# Fitting a nanobody to a helical surface of grease and charge

How does a binder cover hydrophobic side chains without stranding the charged ones beside them? That is the problem posed by this carboxymuconolactone decarboxylase family protein from the Terrabacteria group. Its largely helical site mixes M86, I87, F91 and I106 with the acids E83 and D93.

Target sequence: MDNQGVIIMALIQLSENGTTPFQKLLGYNKDIMLSWSNLSESLETDNQLSSDLKEEIRSMLAQNHGCAYCKAKGKPSGKFTDEKSMICLGFVDVYMKLGTEIPDYILQTLNDHLTEAEMSELIAFITFTTCQQYFGAIMKLEV

Starting nanobody: DVQLQASGGGSVQAGGSLRLSCVASQNNLDFFLMGWYRQVPGSQRERVALIAMGRKSPAGSVEGRFTISRDNAKNSIYLQMNNLKPEDSAVYYCRADLGSEYWGQGTQVTVSS

The two are predicted to dock like this:
Amino acid sequence: MDNQGVIIMALIQLSENGTTPFQKLLGYNKDIMLSWSNLSESLETDNQLSSDLKEEIRSMLAQNHGCAYCKAKGKPSGKFTDEKSMICLGFVDVYMKLGTEIPDYILQTLNDHLTEAEMSELIAFITFTTCQQYFGAIMKLEV
Amino acid sequence: DVQLQASGGGSVQAGGSLRLSCVASQNNLDFFLMGWYRQVPGSQRERVALIAMGRKSPAGSVEGRFTISRDNAKNSIYLQMNNLKPEDSAVYYCRADLGSEYWGQGTQVTVSS
């Protein structure tokens, strides 16, 4: 999308490949851009975890990881009150504080309330989202 | 083998306040899923408030009148109940989940109109 009426700020000039500013930062290598975007889409859609819950997780992480572009996409709603969602969101809070040095008893509690498929998807989504937001932050991507 | 002991119930007039306590027998309690539930005879237990890894969620039915909190040094969780209504009368139970589900014995709350 041409954003001639909007100032996009980034560390480097956006490439001509990709649709979003984020994709255009990757678009200097089209294979990387496409693989990255395909993985992002796969993780964001409804699967073991709902897309709504994953968007809440994304927005929580964005408040913490320093990517202005990512943060601008929305704030956490705070609307999730069911037990499974609260456990997932509480785990995100722990992750943001401790990184990968998470005590085993916390991981055990998470594992006791999620299926293995849900656990795999949650951790993959959290870590990939972190990766994306670090990229945006280091590249100084702003809206 | 965690044992939970709930206390702090009693009788109060509508509009009053009570604070419930739940003490766990296990030292070094950093329970990641703990909560308060209530039950009127003949009904299923209703969730009143939950803490999941520090994230708090009081039930919509209590509409911000109740606050759940935790004191790790005392191995305790609390339920502060304000602006009590007769429909809040019930036996209140605390719950903790550490791979297995543990329940306290309950404490009676009675609110007079």
């Amino acid at each position: 999308m041409d954003n001639q009426g909007v100032i996009i700020m980034a560390l480097i000039q956006l490439s001509e490949n990709g649709t979003t500013p984020f994709q255009k930062l990757l678009g200097y290598n089209k294979d990387i851009m496409l693989s990255w975007s395909n993985l992002s889409e796969s993780l964001e859609t409804d699967n073991q975890l709902s897309s709504d819950l994953k968007e809440e997780i994304r927005s929580m992480l964005a408040q913490n990881h320093g990517c202005a572009y990512c943060k601008a996409k929305g704030k956490p709603s705070g609307k999730f009150t069911d037990e499974k969602s609260m456990i997932c969101l509480g785990f995100v809070d722990v992750y943001m504080k401790l990184g990968t040095e998470i005590p085993d008893y916390i991981l055990q509690t998470l594992n006791d309330h999620l299926t293995e498929a849900e656990m795999s998807e949650l951790i993959a989504f959290i870590t990939f989202t972190t990766c994306q937001q670090y990229f945006g932050a280091i590249m100084k991507l702003e809206v | 083998d965690v044992q939970l002991q709930a206390s702090g119930g009693g009788s109060v007039q509508a509009g009053g306040s009570l604070r419930l306590s739940c003490v766990a027998s296990q030292n070094n309690l950093d329970f990641f899923l703990m909560g308060w539930y209530r039950q009127v005879p003949g009904s299923q237990r209703e969730r009143v408030a939950l803490i999941a890894m520090g994230r708090k969620s009081p039930a919509g039915s209590v509409e911000g009148r109740f606050t759940i909190s935790r004191d790790n040094a005392k191995n305790s969780i609390y339920l502060q109940m304000n602006n009590l209504k007769p429909e809040d009368s019930a036996v209140y139970y605390c719950r903790a989940d550490l791979g297995s589900e543990y329940w306290g014995q309950g404490t009676q709350v009675t609110v007079s109109s």

Numbering runs sequentially along each chain, not by an antibody scheme. Every structure and outcome here comes from computation, with no assay behind it. Each variant is built on, and compared with, the best design so far: the incumbent.

## 1. M53->I / S57->F

The M53->I / S57->F variant is predicted to lose affinity. In the starting binder's CDR2, M53 lies against target G90, F91, I106, T109 and L110, while S57 meets target M86. Branched isoleucine may fit less well than flexible methionine, or phenylalanine may be too bulky. The variant cannot be placed reliably, so both remain guesses.

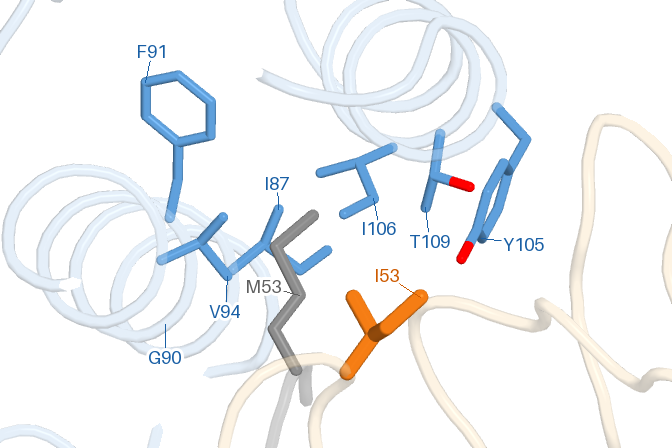
M53->I laid onto the earlier pose near target G90, F91 and I106, with the old side chain gray, the new one orange and target residues blue. Throughout, dashed lines are the polar contacts of just the one model drawn; the discussion ignores those that don't recur across predictions.

## 2. R55->E / D97->Q

R55->E / D97->Q probably binds far more loosely, by the prediction. Binder R55 forms a salt bridge with target D93 and rests on M60, M86 and L89, while D97 in CDR3 hydrogen-bonds to target H113. Glutamate would set acid against acid, a plausible cost, although the new binding geometry is unresolved and the glutamine may contribute.

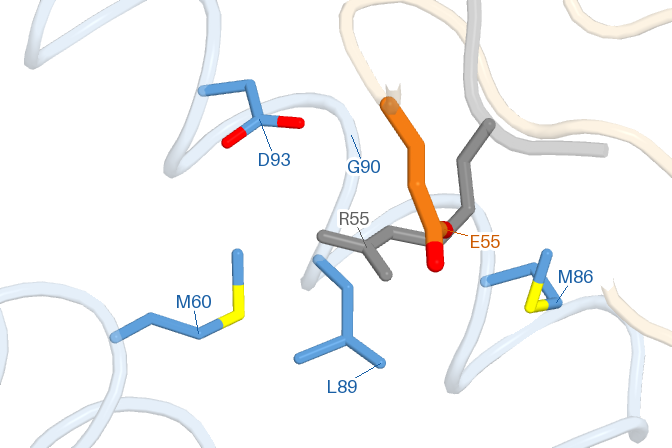
R55->E beside target M86, L89 and D93.

## 3. L33->H / R95->N

Swapping L33->H / R95->N weakens predicted binding. L33 in CDR1 covers target I87 and H113, and R95 in CDR3 pairs with target E83. No dependable pose emerges, but chemistry suggests two losses: histidine is more polar than leucine, and short, neutral asparagine cannot make a salt bridge.

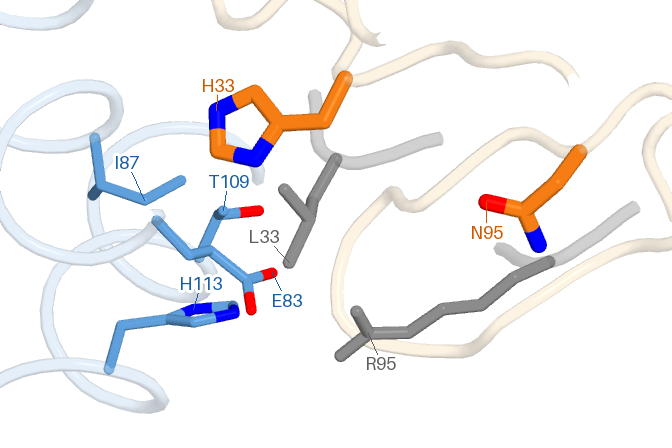
L33->H / R95->N near target E83, I87 and H113.

## 4. F32->Y / L98->F

The model suggests that F32->Y / L98->F leaves affinity about where it was. Binder F32 leans on target Y105, whereas the tyrosine only grazes it. Neither residue at binder position 98 engages the target consistently. Binder A52 loses target I87, and M53 loses target F91 and T109, with little apparent cost. The starting design remains the incumbent.

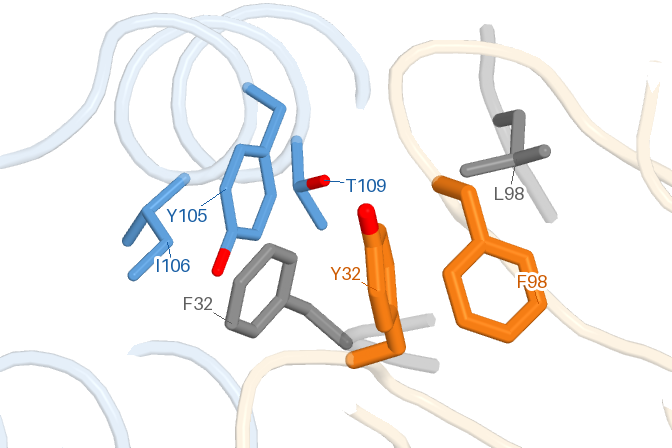
F32->Y / L98->F with target Y105, I106 and T109.

## 5. L50->M / D97->M

The L50->M / D97->M variant is expected to lose affinity. L50 in CDR2 sits against target E83 and M86; methionine keeps its hydrophobic character but changes its shape. At binder position 97, methionine removes the carboxylate of a residue that hydrogen-bonds to target H113. With the variant's placement uncertain, either swap could be responsible.

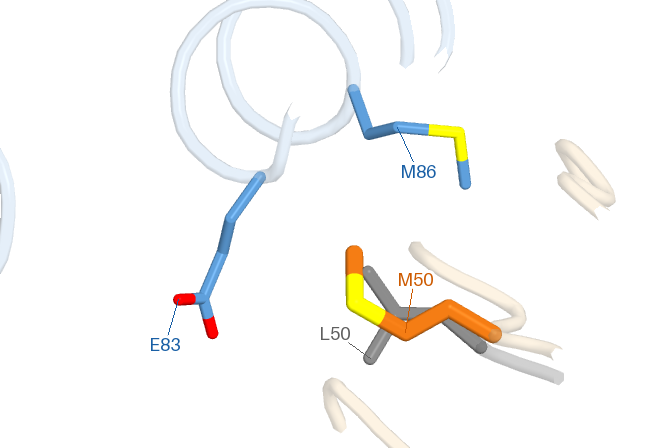
L50->M beside target E83 and M86.

## 6. L33->N / R95->H

For L33->N / R95->H, the forecast is far looser binding. Asparagine would offer an amide to hydrophobic target I87, and histidine, short and mostly neutral, is a poor substitute for arginine opposite target E83. The model again finds no settled arrangement. These two binder positions have only changed together, so their contributions cannot be separated.

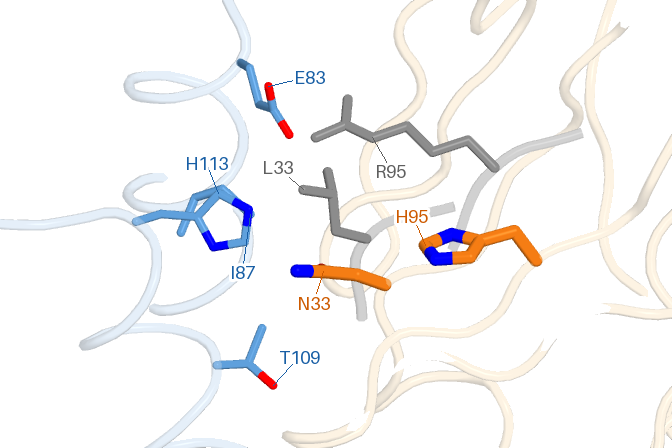
L33->N / R95->H near target E83, I87 and H113.

## 7. S57->A / L98->K

Introducing S57->A / L98->K greatly strengthens predicted binding. Binder A57 keeps serine's contact with target M86 and adds T81. K98 brushes target Q108, where leucine had no lasting partner.

A small nonpolar group may settle here more easily than a hydroxyl or the phenyl ring of variant 1. Still, these modest contact changes hardly explain so large a gain, and neither swap can claim it alone. Both carry forward in the new incumbent.

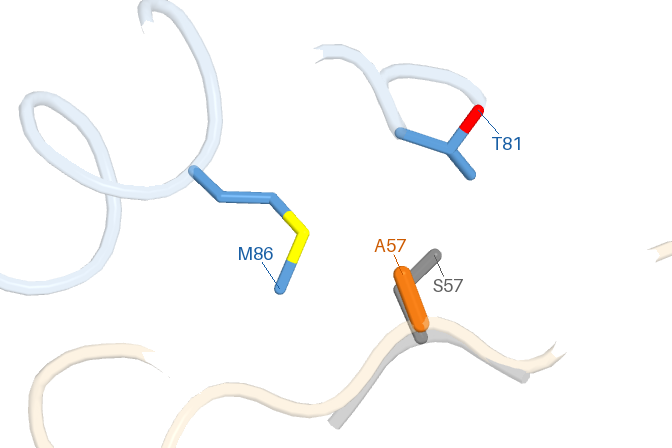
S57->A beside target T81 and M86.

## 8. F31->Y / F32->L

The model suggests that F31->Y / F32->L raises affinity. In CDR1, F31 only skims target Y105, but Y31 nestles against V94, Y105 and I106. Binder position 32 stays marginal, just reaching target T109 before and after. Binder L33 gains target H113, and R55 trades target M86 for G90.

Better seating of the aromatic ring is the likely benefit, though the leucine may help to position it. This variant becomes the incumbent, with both swaps kept.

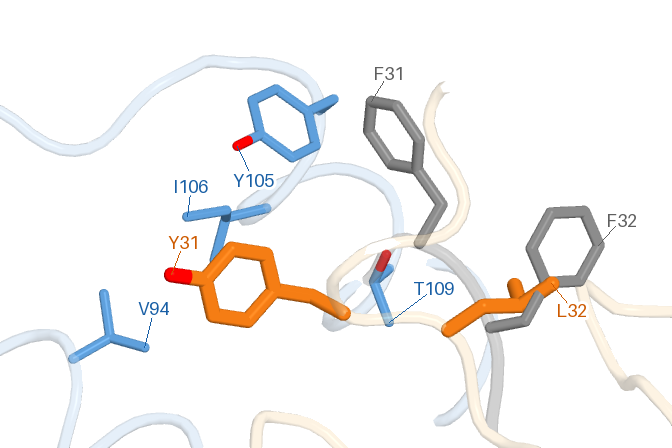
F31->Y / F32->L near target V94, Y105 and I106, with the old binder laid onto the new pose.

## 9. M53->G / G54->S

The M53->G / G54->S variant is predicted to lose affinity. The incumbent's M53 spans target I87, G90, F91, I106 and T109, whereas glycine makes only glancing contact with G90 and D93. The binder shifts, and its new S54 hydrogen-bonds to target D93, where G54 had no regular contact. Binder R55 abandons D93 for target E56. The new polar bonds apparently fail to repay the lost hydrophobic burial.

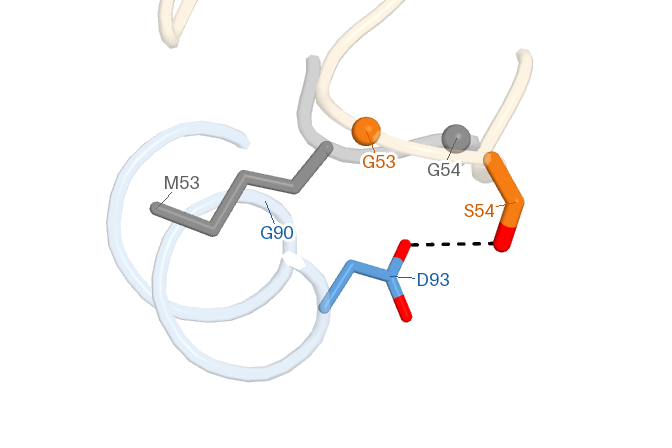
M53->G / G54->S near target G90 and D93, with the old binder laid onto the new pose.

## 10. M53->G / D97->Y

M53->G / D97->Y is computed to be far looser than the incumbent. Glycine again vacates methionine's patch, and the binder moves, with Y31 losing target Y105 and L33 losing target H113. Binder D97 contacts H113 and shares a backbone hydrogen bond with it, but lies near the like-charged target E83. Tyrosine removes that repulsion and rests on target T109 and H113, yet loses the bond. New backbone hydrogen bonds to target Y105 and D93 do not rescue the variant.

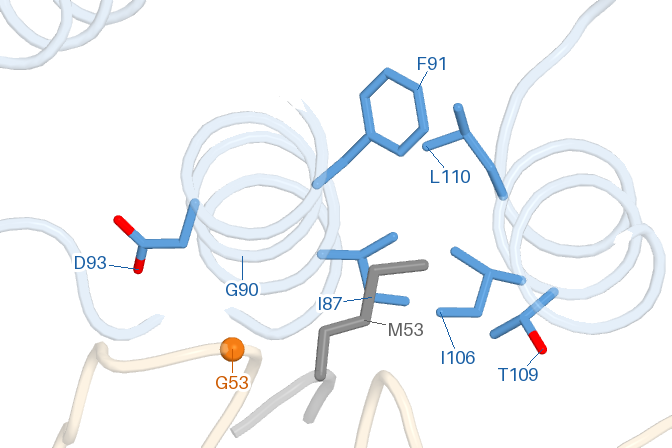
M53->G among target I87, G90, F91, I106 and T109.

## 11. L33->P / D97->Y

Swapping L33->P / D97->Y weakens modelled binding. Binder P33 retains leucine's partners, target E83, I87 and H113, so its contacts reveal no defect, though proline may constrain the backbone. Y97 touches target H113 without the hydrogen bond, and binder A52 slips off target M86. Keeping the same neighbors need not mean keeping the same fit.

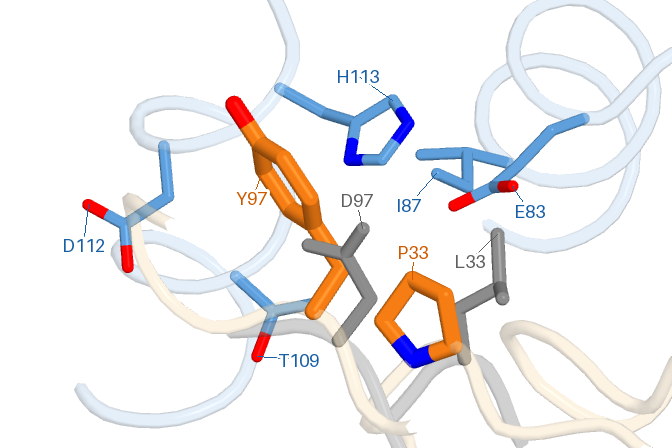
L33->P / D97->Y near target E83, I87 and H113.

## 12. M53->G / K56->T

The model puts affinity far lower for M53->G / K56->T. Binder position 56 is peripheral, grazing target M86 as either lysine or threonine. G53 again leaves the hydrophobic patch uncovered, and as the binder shifts, Y31 loses target Y105 and L33 loses target H113. Every G53 variant so far moves and scores worse despite different companion swaps, which suggests that methionine anchors the pose.

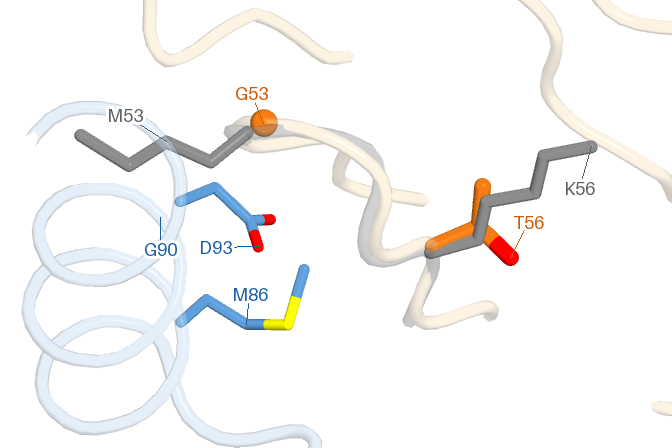
M53->G / K56->T near target M86, G90 and D93, with the old binder laid onto the new pose.

## 13. K56->T / D97->Y

The K56->T / D97->Y variant is expected to lose affinity. Binder T56 stays at the fringe of target M86. Y97 spreads across target T109, D112 and H113 and hydrogen-bonds to D112, while the backbone bond to H113 disappears. Binder L33 loses target E83 but gains T109. The broader contact does not explain the decline; perhaps the H113 bond matters more, though the threonine cannot be cleared.

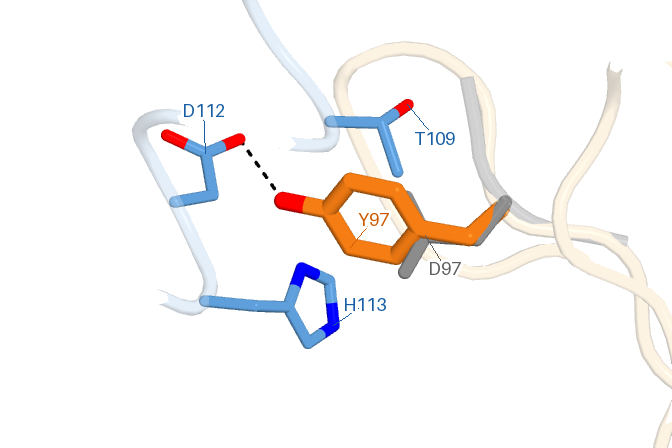
D97->Y against target T109, D112 and H113, with the old binder laid onto the new pose.

## 14. Y31->T / R55->L

Y31->T / R55->L probably binds far more loosely, according to the model. Threonine is likely too small to cover target V94, Y105 and I106 as the ring does. Leucine might suit target L89, but it forfeits arginine's salt bridge to D93. No trustworthy pose is available to apportion the loss.

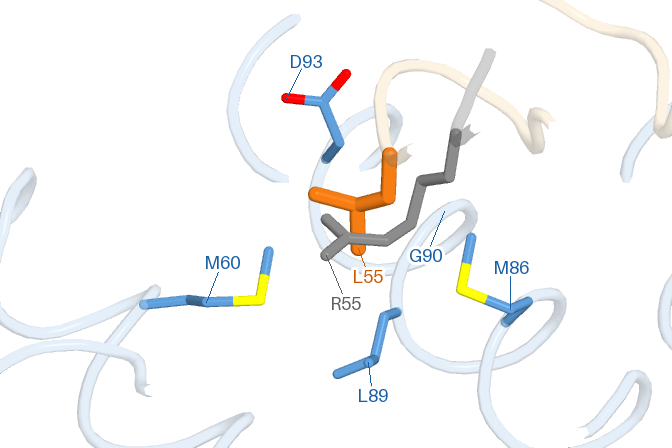
R55->L beside target L89, G90 and D93.

## 15. Y31->E / L50->D

Introducing Y31->E / L50->D greatly weakens predicted binding. Both swaps put carboxylates on largely nonpolar surfaces: binder position 31 faces target V94, Y105 and I106, and position 50 faces M86, with acidic E83 nearby. The cost of stripping water from these charges is a reasonable explanation, although the complex is too uncertain to confirm it.

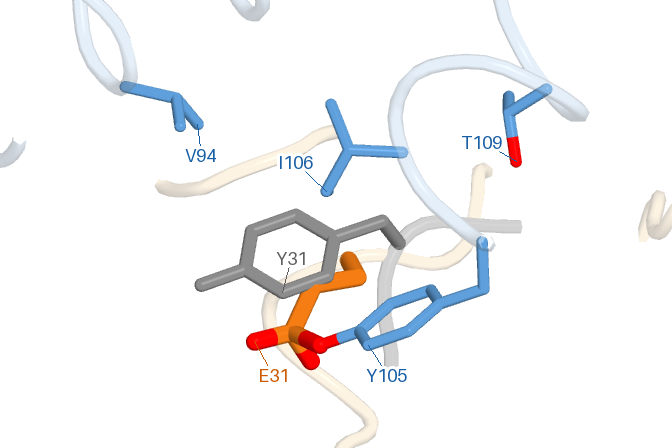
Y31->E beside target V94, Y105 and I106.

## What this target asks of a binder

The best design is variant 8, carrying F31->Y / F32->L / S57->A / L98->K. Its predicted binding is far better than the starting design's, with moderate confidence in the interface.

Final nanobody: DVQLQASGGGSVQAGGSLRLSCVASQNNLDYLLMGWYRQVPGSQRERVALIAMGRKAPAGSVEGRFTISRDNAKNSIYLQMNNLKPEDSAVYYCRADKGSEYWGQGTQVTVSS

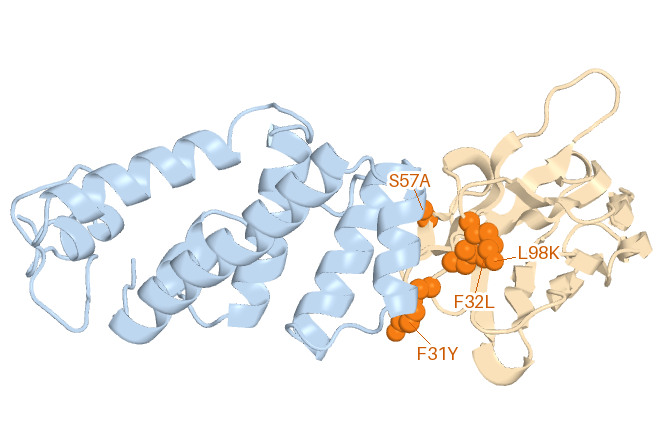
The whole final complex, with the target pale blue, the binder pale orange and side chains that differ from the start as orange spheres.

Swaps always came in pairs, so preferences at single positions are inferences. The predictions favor a hydrophobic center: binder M53 across target I87, G90, F91, I106 and T109, tyrosine at 31 against V94, Y105 and I106, and leucine at 33 over I87 and H113. Binder L50, A52 and a small A57 cover target M86.

Around that center, they favor binder arginines at 55 and 95 to meet target D93 and E83, and aspartate at 97 beside target H113, despite the nearby acid. Binder R47, never varied, hydrogen-bonds to the backbone of target T81. Positions 32 and 98 of the binder make little direct contact and appear more permissive.

The predictions argue against removing the side chain at binder position 53, adding bulk at 57 or 97, giving up either salt bridge, and placing polar or acidic groups at 31, 33 or 50 where nonpolar surface needs covering.